# Shaping a minibinder against a bacterial ester cyclase

The target is a bacterial ester cyclase. Its site combines two helical stretches, neighbouring loops and a little strand surface, with both nonpolar and polar side chains.

Target sequence: MNDFVAANVALLNSAFDAFNRGDTESCLERMASGFLINLAGAPAQLVGREAWKQGVEVLRAGFPDMRMEVQDIFGHGDRVAVRNLLRGTHTGEFQGVPPTGRVVEVMSNEFYRVSGGVIAEEWICTDLAGLMGQIG

The binder has 90 residues and meets the site through its first and second helices.

Starting sequence: SDDDDDDDDDASRFLRALRKLAEKFADSNRADGDDDNNKLLFRFLFMFATAQRAIENSSDPDEKRRIAAAAIRMLQDMMALASAANDDDD

Predicted complex (target, then binder):
Amino acid sequence: MNDFVAANVALLNSAFDAFNRGDTESCLERMASGFLINLAGAPAQLVGREAWKQGVEVLRAGFPDMRMEVQDIFGHGDRVAVRNLLRGTHTGEFQGVPPTGRVVEVMSNEFYRVSGGVIAEEWICTDLAGLMGQIG
Amino acid sequence: SDDDDDDDDDASRFLRALRKLAEKFADSNRADGDDDNNKLLFRFLFMFATAQRAIENSSDPDEKRRIAAAAIRMLQDMMALASAANDDDD
């Protein structure tokens, strides 16, 4: 395992730890200012780490305790692959659905590009339909 | 034969309409993305992904049509909000 791959994996693990503490400022410090967000099935990117922060705020309005639980993580070159479980409790309104109190748990398969020691781009495939089905 | 062109046409029109709306919304957000536009774009992309999967998973043409119509109307409303924000009309 070369040192760059191990450092990239450590960077992503530290970002998920900060996310799970609710420390979005520490997450932003690990991201490129022009961070690119590619959501599976979406026809356009979200651009910028501030756009990432706003997306997290939308999610946490519905699921204030949302966590990303890393199941697998490994790197190759400037890439890091992550198999996550997204967990949360539906205690706020989300996408038009009033709070149900249900715990949600869905798989999120994620792929990251690291450049210059910061997270530069993500490709996210989350079971969004499963999430909506668990709260509907 | 019963020609279900409306159902097939609705699916194709849905995808083209959603892509066009996404492109317009992304263009508005690129010029000067603010807090509200970023949240709106996220909600739009989330809704697009869930609607597309629901249509792909359905075997009921009437259900596909209802999902597509509701999604298109919602996206048009979101575009109107984004256009109003960009026009400095407070």
């Amino acid at each position: 395992m070369n040192d760059f791959v191990a450092a990239n994996v450590a960077l992503l693990n530290s970002a998920f730890d900060a996310f799970n503490r609710g420390d979005t400022e520490s997450c932003l410090e690990r991201m490129a200012s022009g961070f690119l967000i590619n959501l599976a099935g979406a026809p356009a990117q979200l651009v910028g780490r501030e756009a990432w922060k706003q997306g997290v705020e939308v999610l946490r309005a519905g699921f204030p305790d949302m966590r990303m639980e890393v199941q697998d993580i490994f790197g190759h070159g400037d890439r890091v692959a992550v198999r996550n479980l997204l967990r949360g409790t539906h205690t706020g309104e989300f996408q038009g659905v009033p709070p149900t109190g249900r715990v949600v748990e869905v798989m999120s398969n994620e792929f990251y590009r690291v450049s210059g020691g910061v997270i530069a781009e993500e490709w996210i495939c989350t079971d969004l339909a499963g999430l909506m089905g668990q709260i509907g | 034969s019963d020609d279900d062109d409306d159902d097939d046409d609705d699916a194709s029109r849905f995808l083209r309409a959603l892509r066009k709306l996404a492109e317009k919304f992304a263009d508005s957000n690129r010029a000067d993305g603010d807090d509200d536009n970023n949240k709106l774009l996220f909600r739009f992309l989330f809704m697009f992904a869930t609607a597309q999967r629901a249509i792909e998973n359905s075997s009921d043409p009437d259900e596909k049509r209802r999902i597509a119509a509701a999604a298109i109307r919602m996206l048009q409303d979101m575009m109107a909000l984004a256009s109003a924000a960009n026009d400095d009309d407070d």

All structures and binding outcomes here are computed predictions, not measurements. Each candidate is compared with the working design, initially the starting sequence, and its changes are carried forward only if it does better.

## R43F+Q52S

Q: What happens when phenylalanine replaces Arg43 and serine replaces Gln52 in the binder's second helix?

A: Predicted binding is far weaker. Arg43 lies against target Val58 and Gln95, with a backbone hydrogen bond to the latter, while Gln52 only grazes target Gly41. The candidate cannot be placed reliably, and neither change can be singled out.

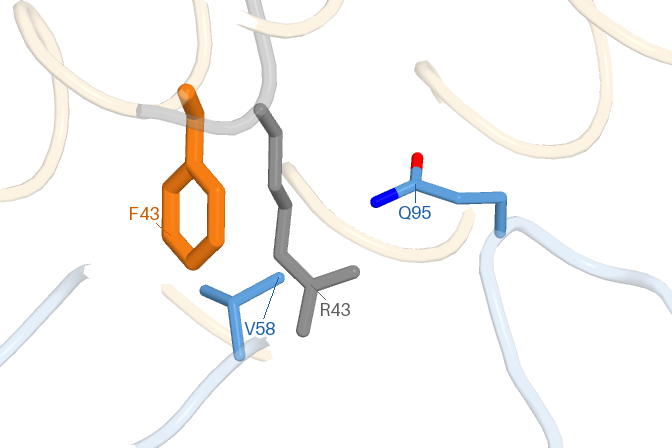
R43F, with the old side chain in gray, the new one in orange, and target Val58 and Gln95 in blue. Here and below, any dashes link polar atoms that lie close in one sampled model; the description keeps to bonds found in a majority of the models.

## R43Q

Q: How does glutamine fare at binder position 43?

A: It is expected to hurt. Gln43 keeps the contact with target Val58 and the backbone hydrogen bond, but stops packing against target Gln95. Binder Arg53 also loses its packing with target Ala129. Arginine's longer reach may help it cover this patch.

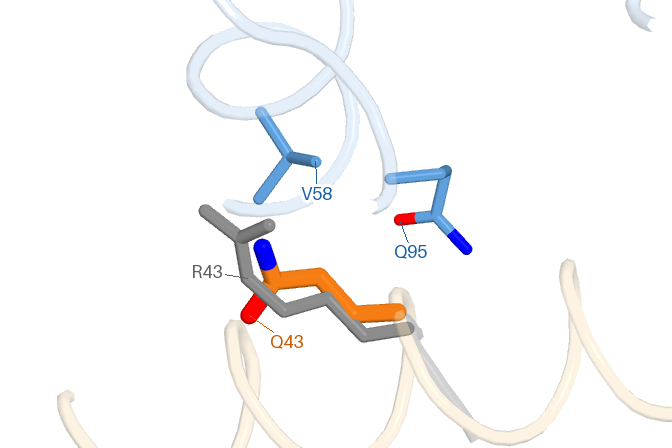
R43Q beside target Val58 and Gln95.

## F42T+F48I

Q: Suppose binder Phe42 becomes threonine and Phe48 becomes isoleucine. What follows?

A: A large predicted loss. Phe42 rests among target Leu46, Gly55, Val58 and Leu59, and Phe48 meets target Pro43. Smaller, branched side chains probably cover these nonpolar surfaces poorly, and no dependable binding arrangement emerges.

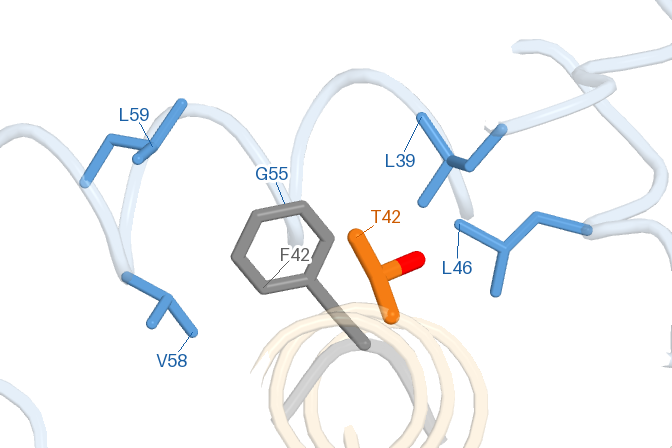
F42T laid onto the earlier pose, near target Leu46, Gly55, Val58 and Leu59.

## R19F+F42V

Q: What about phenylalanine at position 19 in the binder's first helix, with valine at 42?

A: Predicted binding is much weaker, and the binder's placement becomes uncertain. Arg19 originally touches target Pro43. Valine keeps position 42 nonpolar but may be too short to span target Leu46 and Val58, though either change could be responsible.

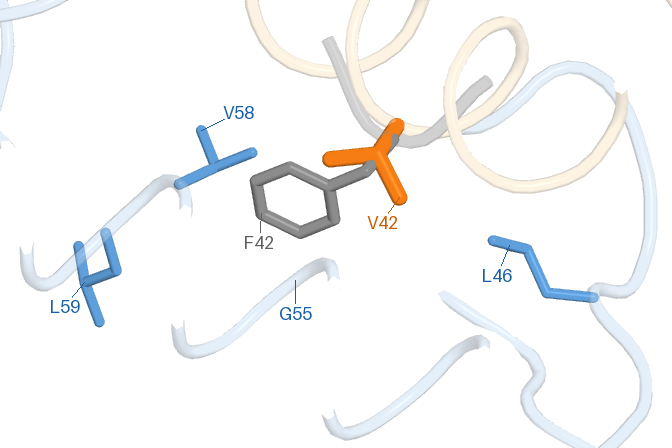
F42V with target Leu46, Gly55, Val58 and Leu59.

## M47S+F48V

Q: What if the binder's neighbouring Met47 and Phe48 become serine and valine?

A: The pair is predicted to be harmful. Met47 brushes target Gln95 and Phe48 leans on target Pro43, whereas neither replacement holds a consistent contact. The binder shifts: its Phe25 and Leu41 reach Pro43, its Asn38 trades target Gln54 for Leu46, and its Lys39 stops packing against target Glu57 and Val58. The lost bulk may help set the helix's position.

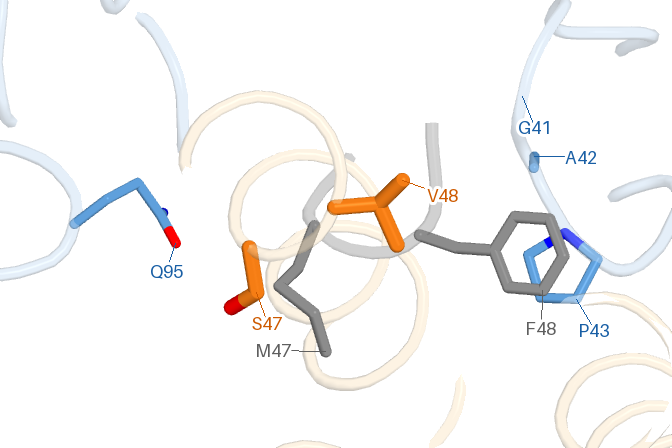
M47S+F48V near target Gly41, Ala42, Pro43 and Gln95.

## Q52V

Q: What does valine do in place of binder Gln52?

A: It is expected to hurt badly, leaving no trustworthy fit. Gln52 only skims target Gly41, so the contacts do not explain this. Valine's modest tendency to form helices is one possible cause.

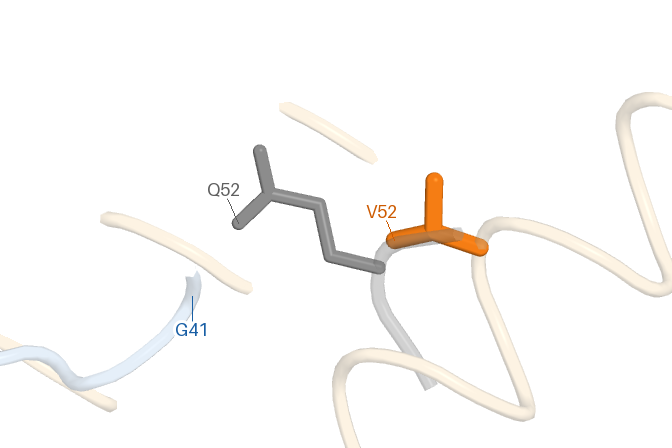
Q52V next to target Gly41.

## R19F+F46V

Q: How does the binder fare with phenylalanine at 19 and valine at 46?

A: Predicted binding is weaker, with no reliable placement. Binder Phe46 sits among target Phe94, Gln95, Leu128, Leu131 and Met132, a largely hydrophobic patch that valine probably underfills. Replacing Arg19 beside target Pro43 may also contribute.

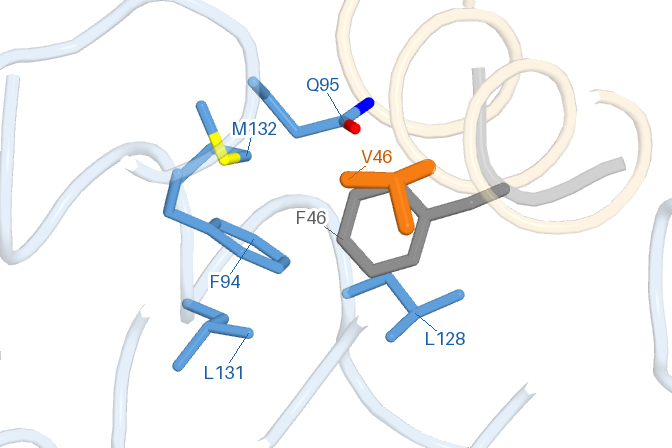
F46V among target Phe94, Gln95, Leu128, Leu131 and Met132.

## L41S+F48I

Q: What comes of serine at binder position 41 and isoleucine at 48?

A: A large loss is predicted. Leu41 covers target Leu46 and Phe48 covers target Pro43, but the candidate has no well-defined position. A small polar serine and the removal of a ring could each weaken this nonpolar packing.

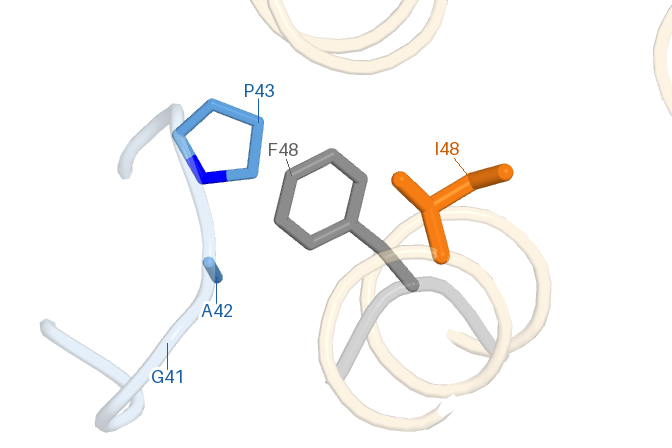
F48I laid onto the earlier pose, with target Gly41, Ala42 and Pro43.

## F42K

Q: And lysine alone at binder position 42?

A: It is predicted to be very harmful, and no credible complex results. The likely reason is that a flexible, charged side chain replaces a flat ring against the hydrophobic target residues Leu46, Val58 and Leu59.

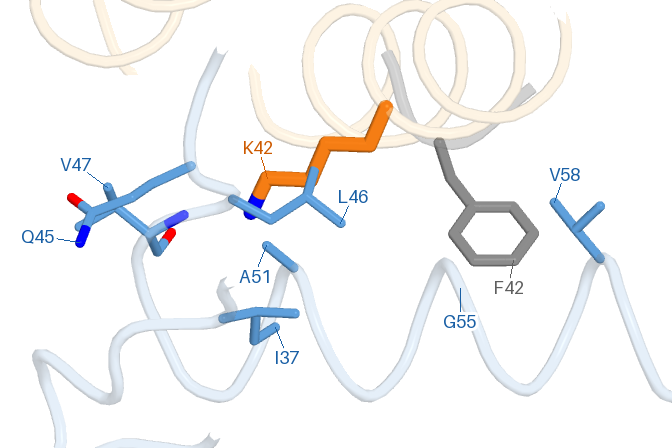
F42K laid onto the earlier pose, near target Leu46, Ala51, Gly55 and Val58.

## N38V

Q: What happens when Asn38, early in the binder's second helix, becomes valine?

A: Predicted binding is far weaker. Asn38 nestles against target Ala51 and Gln54, while the valine version cannot be positioned with confidence. Valine is similar in size, so branching or lost polarity may matter.

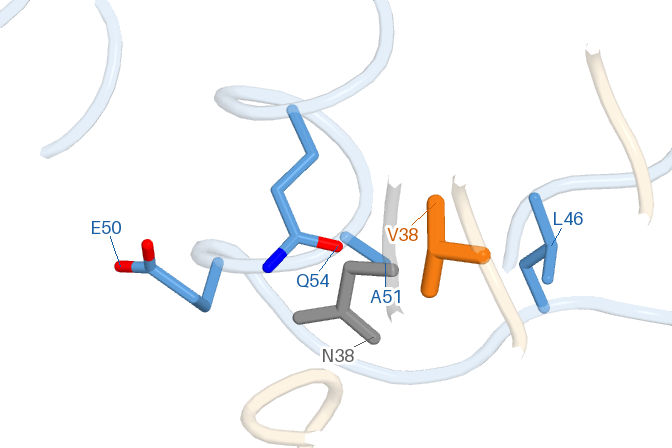
N38V with target Leu46, Glu50, Ala51 and Gln54.

## R19A+F48Y

Q: What about alanine at binder position 19 and tyrosine at 48?

A: Predicted binding is stronger, and this candidate becomes the working design. Both positions touch target Pro43 before and after, while binder Arg53 loses its packing with target Ala129, so the contacts do not explain the gain. Tyrosine keeps an aromatic face for the proline, and alanine suits a helix while removing a bulky charge. Either could help.

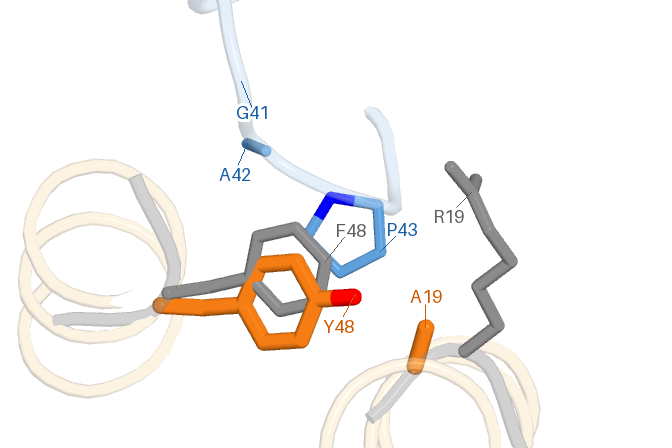
R19A+F48Y beside target Gly41, Ala42 and Pro43.

## R30A+N38A

Q: What if binder Arg30 and Asn38 both become alanine?

A: The pair is expected to hurt greatly. In the working design, Arg30 reaches from the first helix to target Val47, and Asn38 meets target Ala51 and Gln54. Trimming both leaves the placement unresolved, perhaps because alanine cannot reach these partners.

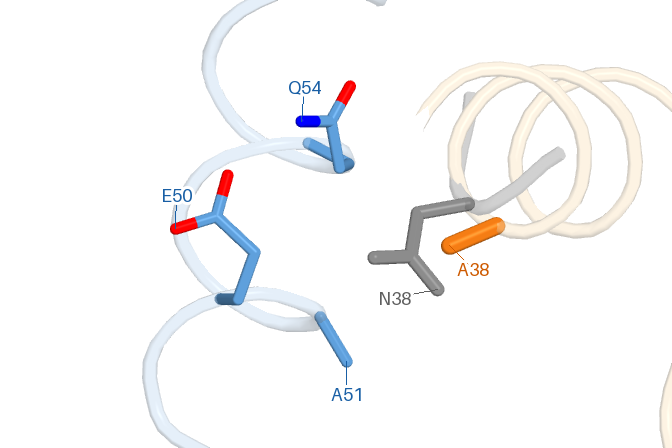
N38A near target Glu50, Ala51 and Gln54.

## L41F+Y48L

Q: What follows from phenylalanine at binder position 41 and leucine at 48?

A: A steep predicted loss, without a dependable fit. Leu41 contacts target Leu46, where a ring might crowd the interface. Tyr48 contacts target Pro43, which leucine may cover less well. The two effects cannot be separated.

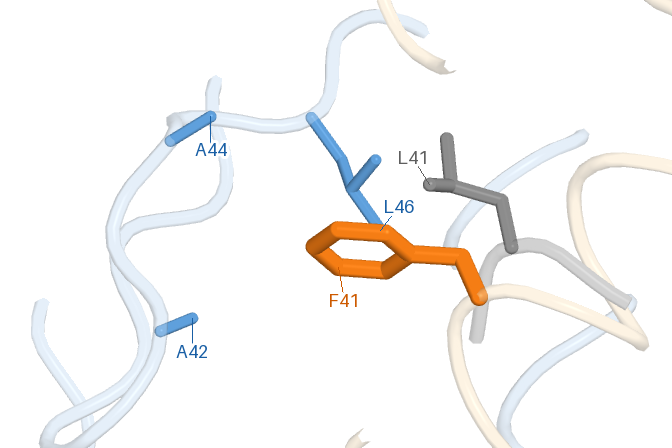
L41F with target Ala42, Ala44 and Leu46.

## F46S

Q: How does serine fare in place of binder Phe46?

A: Predicted binding is much weaker. The ring that bridges target Phe94 and the helix bearing target Leu128, Leu131 and Met132 is gone, and no convincing arrangement remains. This lone change suggests that the patch needs hydrophobic bulk.

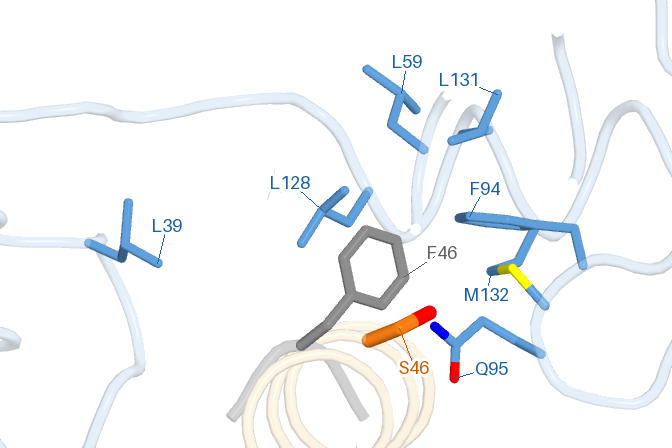
F46S among target Phe94, Gln95, Leu128, Leu131 and Met132.

## N38Y

Q: What does tyrosine do at binder position 38?

A: It is predicted to be very harmful, leaving the binder's position in doubt. The ring may not fit where asparagine meets target Ala51 and Gln54. Since valine also fares poorly, asparagine's particular shape and polarity seem to matter more than size alone.

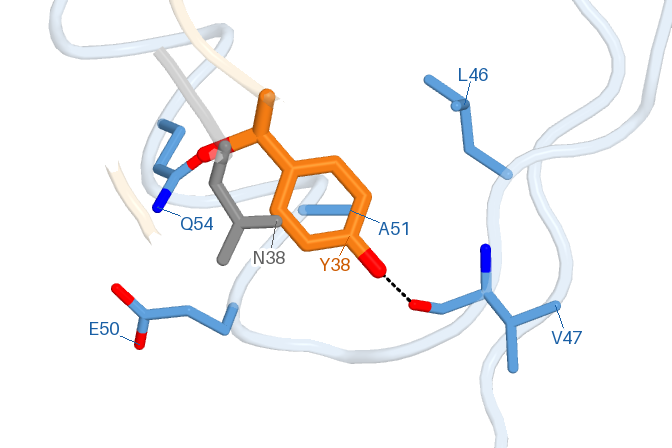
N38Y near target Leu46, Val47, Glu50, Ala51 and Gln54.

## R53Q

Q: What happens when Arg53, farther along the binder's second helix, becomes glutamine?

A: The change is predicted to be helpful and is carried forward. In the working design Arg53 hardly reaches target Ala129. Gln53 hydrogen bonds to the backbone of target Thr126, Leu128 and Ala129 and rests against Leu128. Binder Ala49 also gains packing with target Leu39 and Ala42. The shorter amide, which can both donate and accept hydrogen bonds, plausibly matches this backbone and lets the helix settle closer.

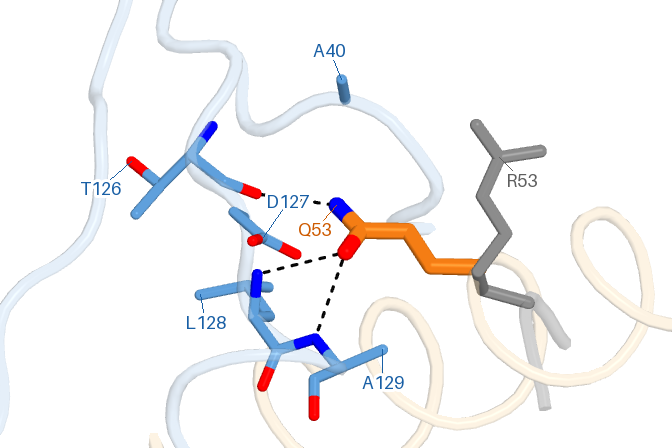
R53Q with target Thr126, Asp127, Leu128 and Ala129.

## R19A+F48Y+R53Q: what the target wants

The best design overall carries these three changes. Its predicted binding is far stronger than the starting design's, and its interface is modelled with confidence.

Final sequence: SDDDDDDDDDASRFLRALAKLAEKFADSNRADGDDDNNKLLFRFLFMYATAQQAIENSSDPDEKRRIAAAAIRMLQDMMALASAANDDDD

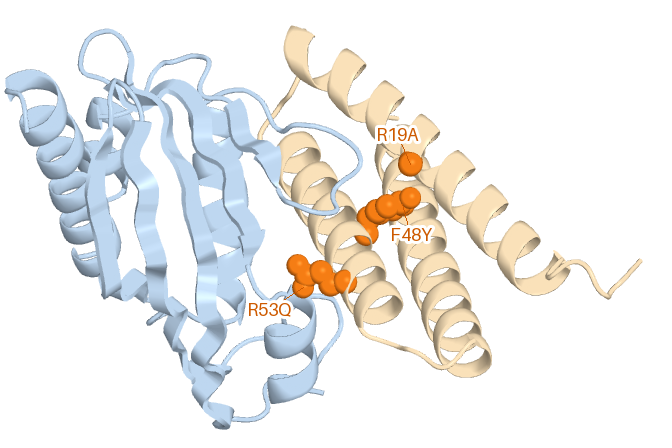
The final complex, with the target in pale blue, the binder in pale orange and the R19A+F48Y+R53Q side chains as orange spheres.

The predictions favor a second helix with large hydrophobic side chains at its centre: binder Phe42 against target Leu46, Val58 and Leu59, and binder Phe46 against target Phe94, Leu128, Leu131 and Met132. Binder Leu41 and Leu45 extend that nonpolar surface. Around target Pro43, they favor binder Tyr48 with Ala19, a preference established only as a pair.

Around this core, the predictions favor particular polar residues on the binder: asparagine at 38 beside target Ala51 and Gln54, long arginine at 43 across target Val58 and Gln95, and glutamine at 53 for the target backbone near Leu128.

They argue against lysine at binder position 42, serine at 46, glutamine at 43, valine or tyrosine at 38, and valine at 52. Every candidate lacking a ring at 48 also shows a predicted loss, although each carries a second change.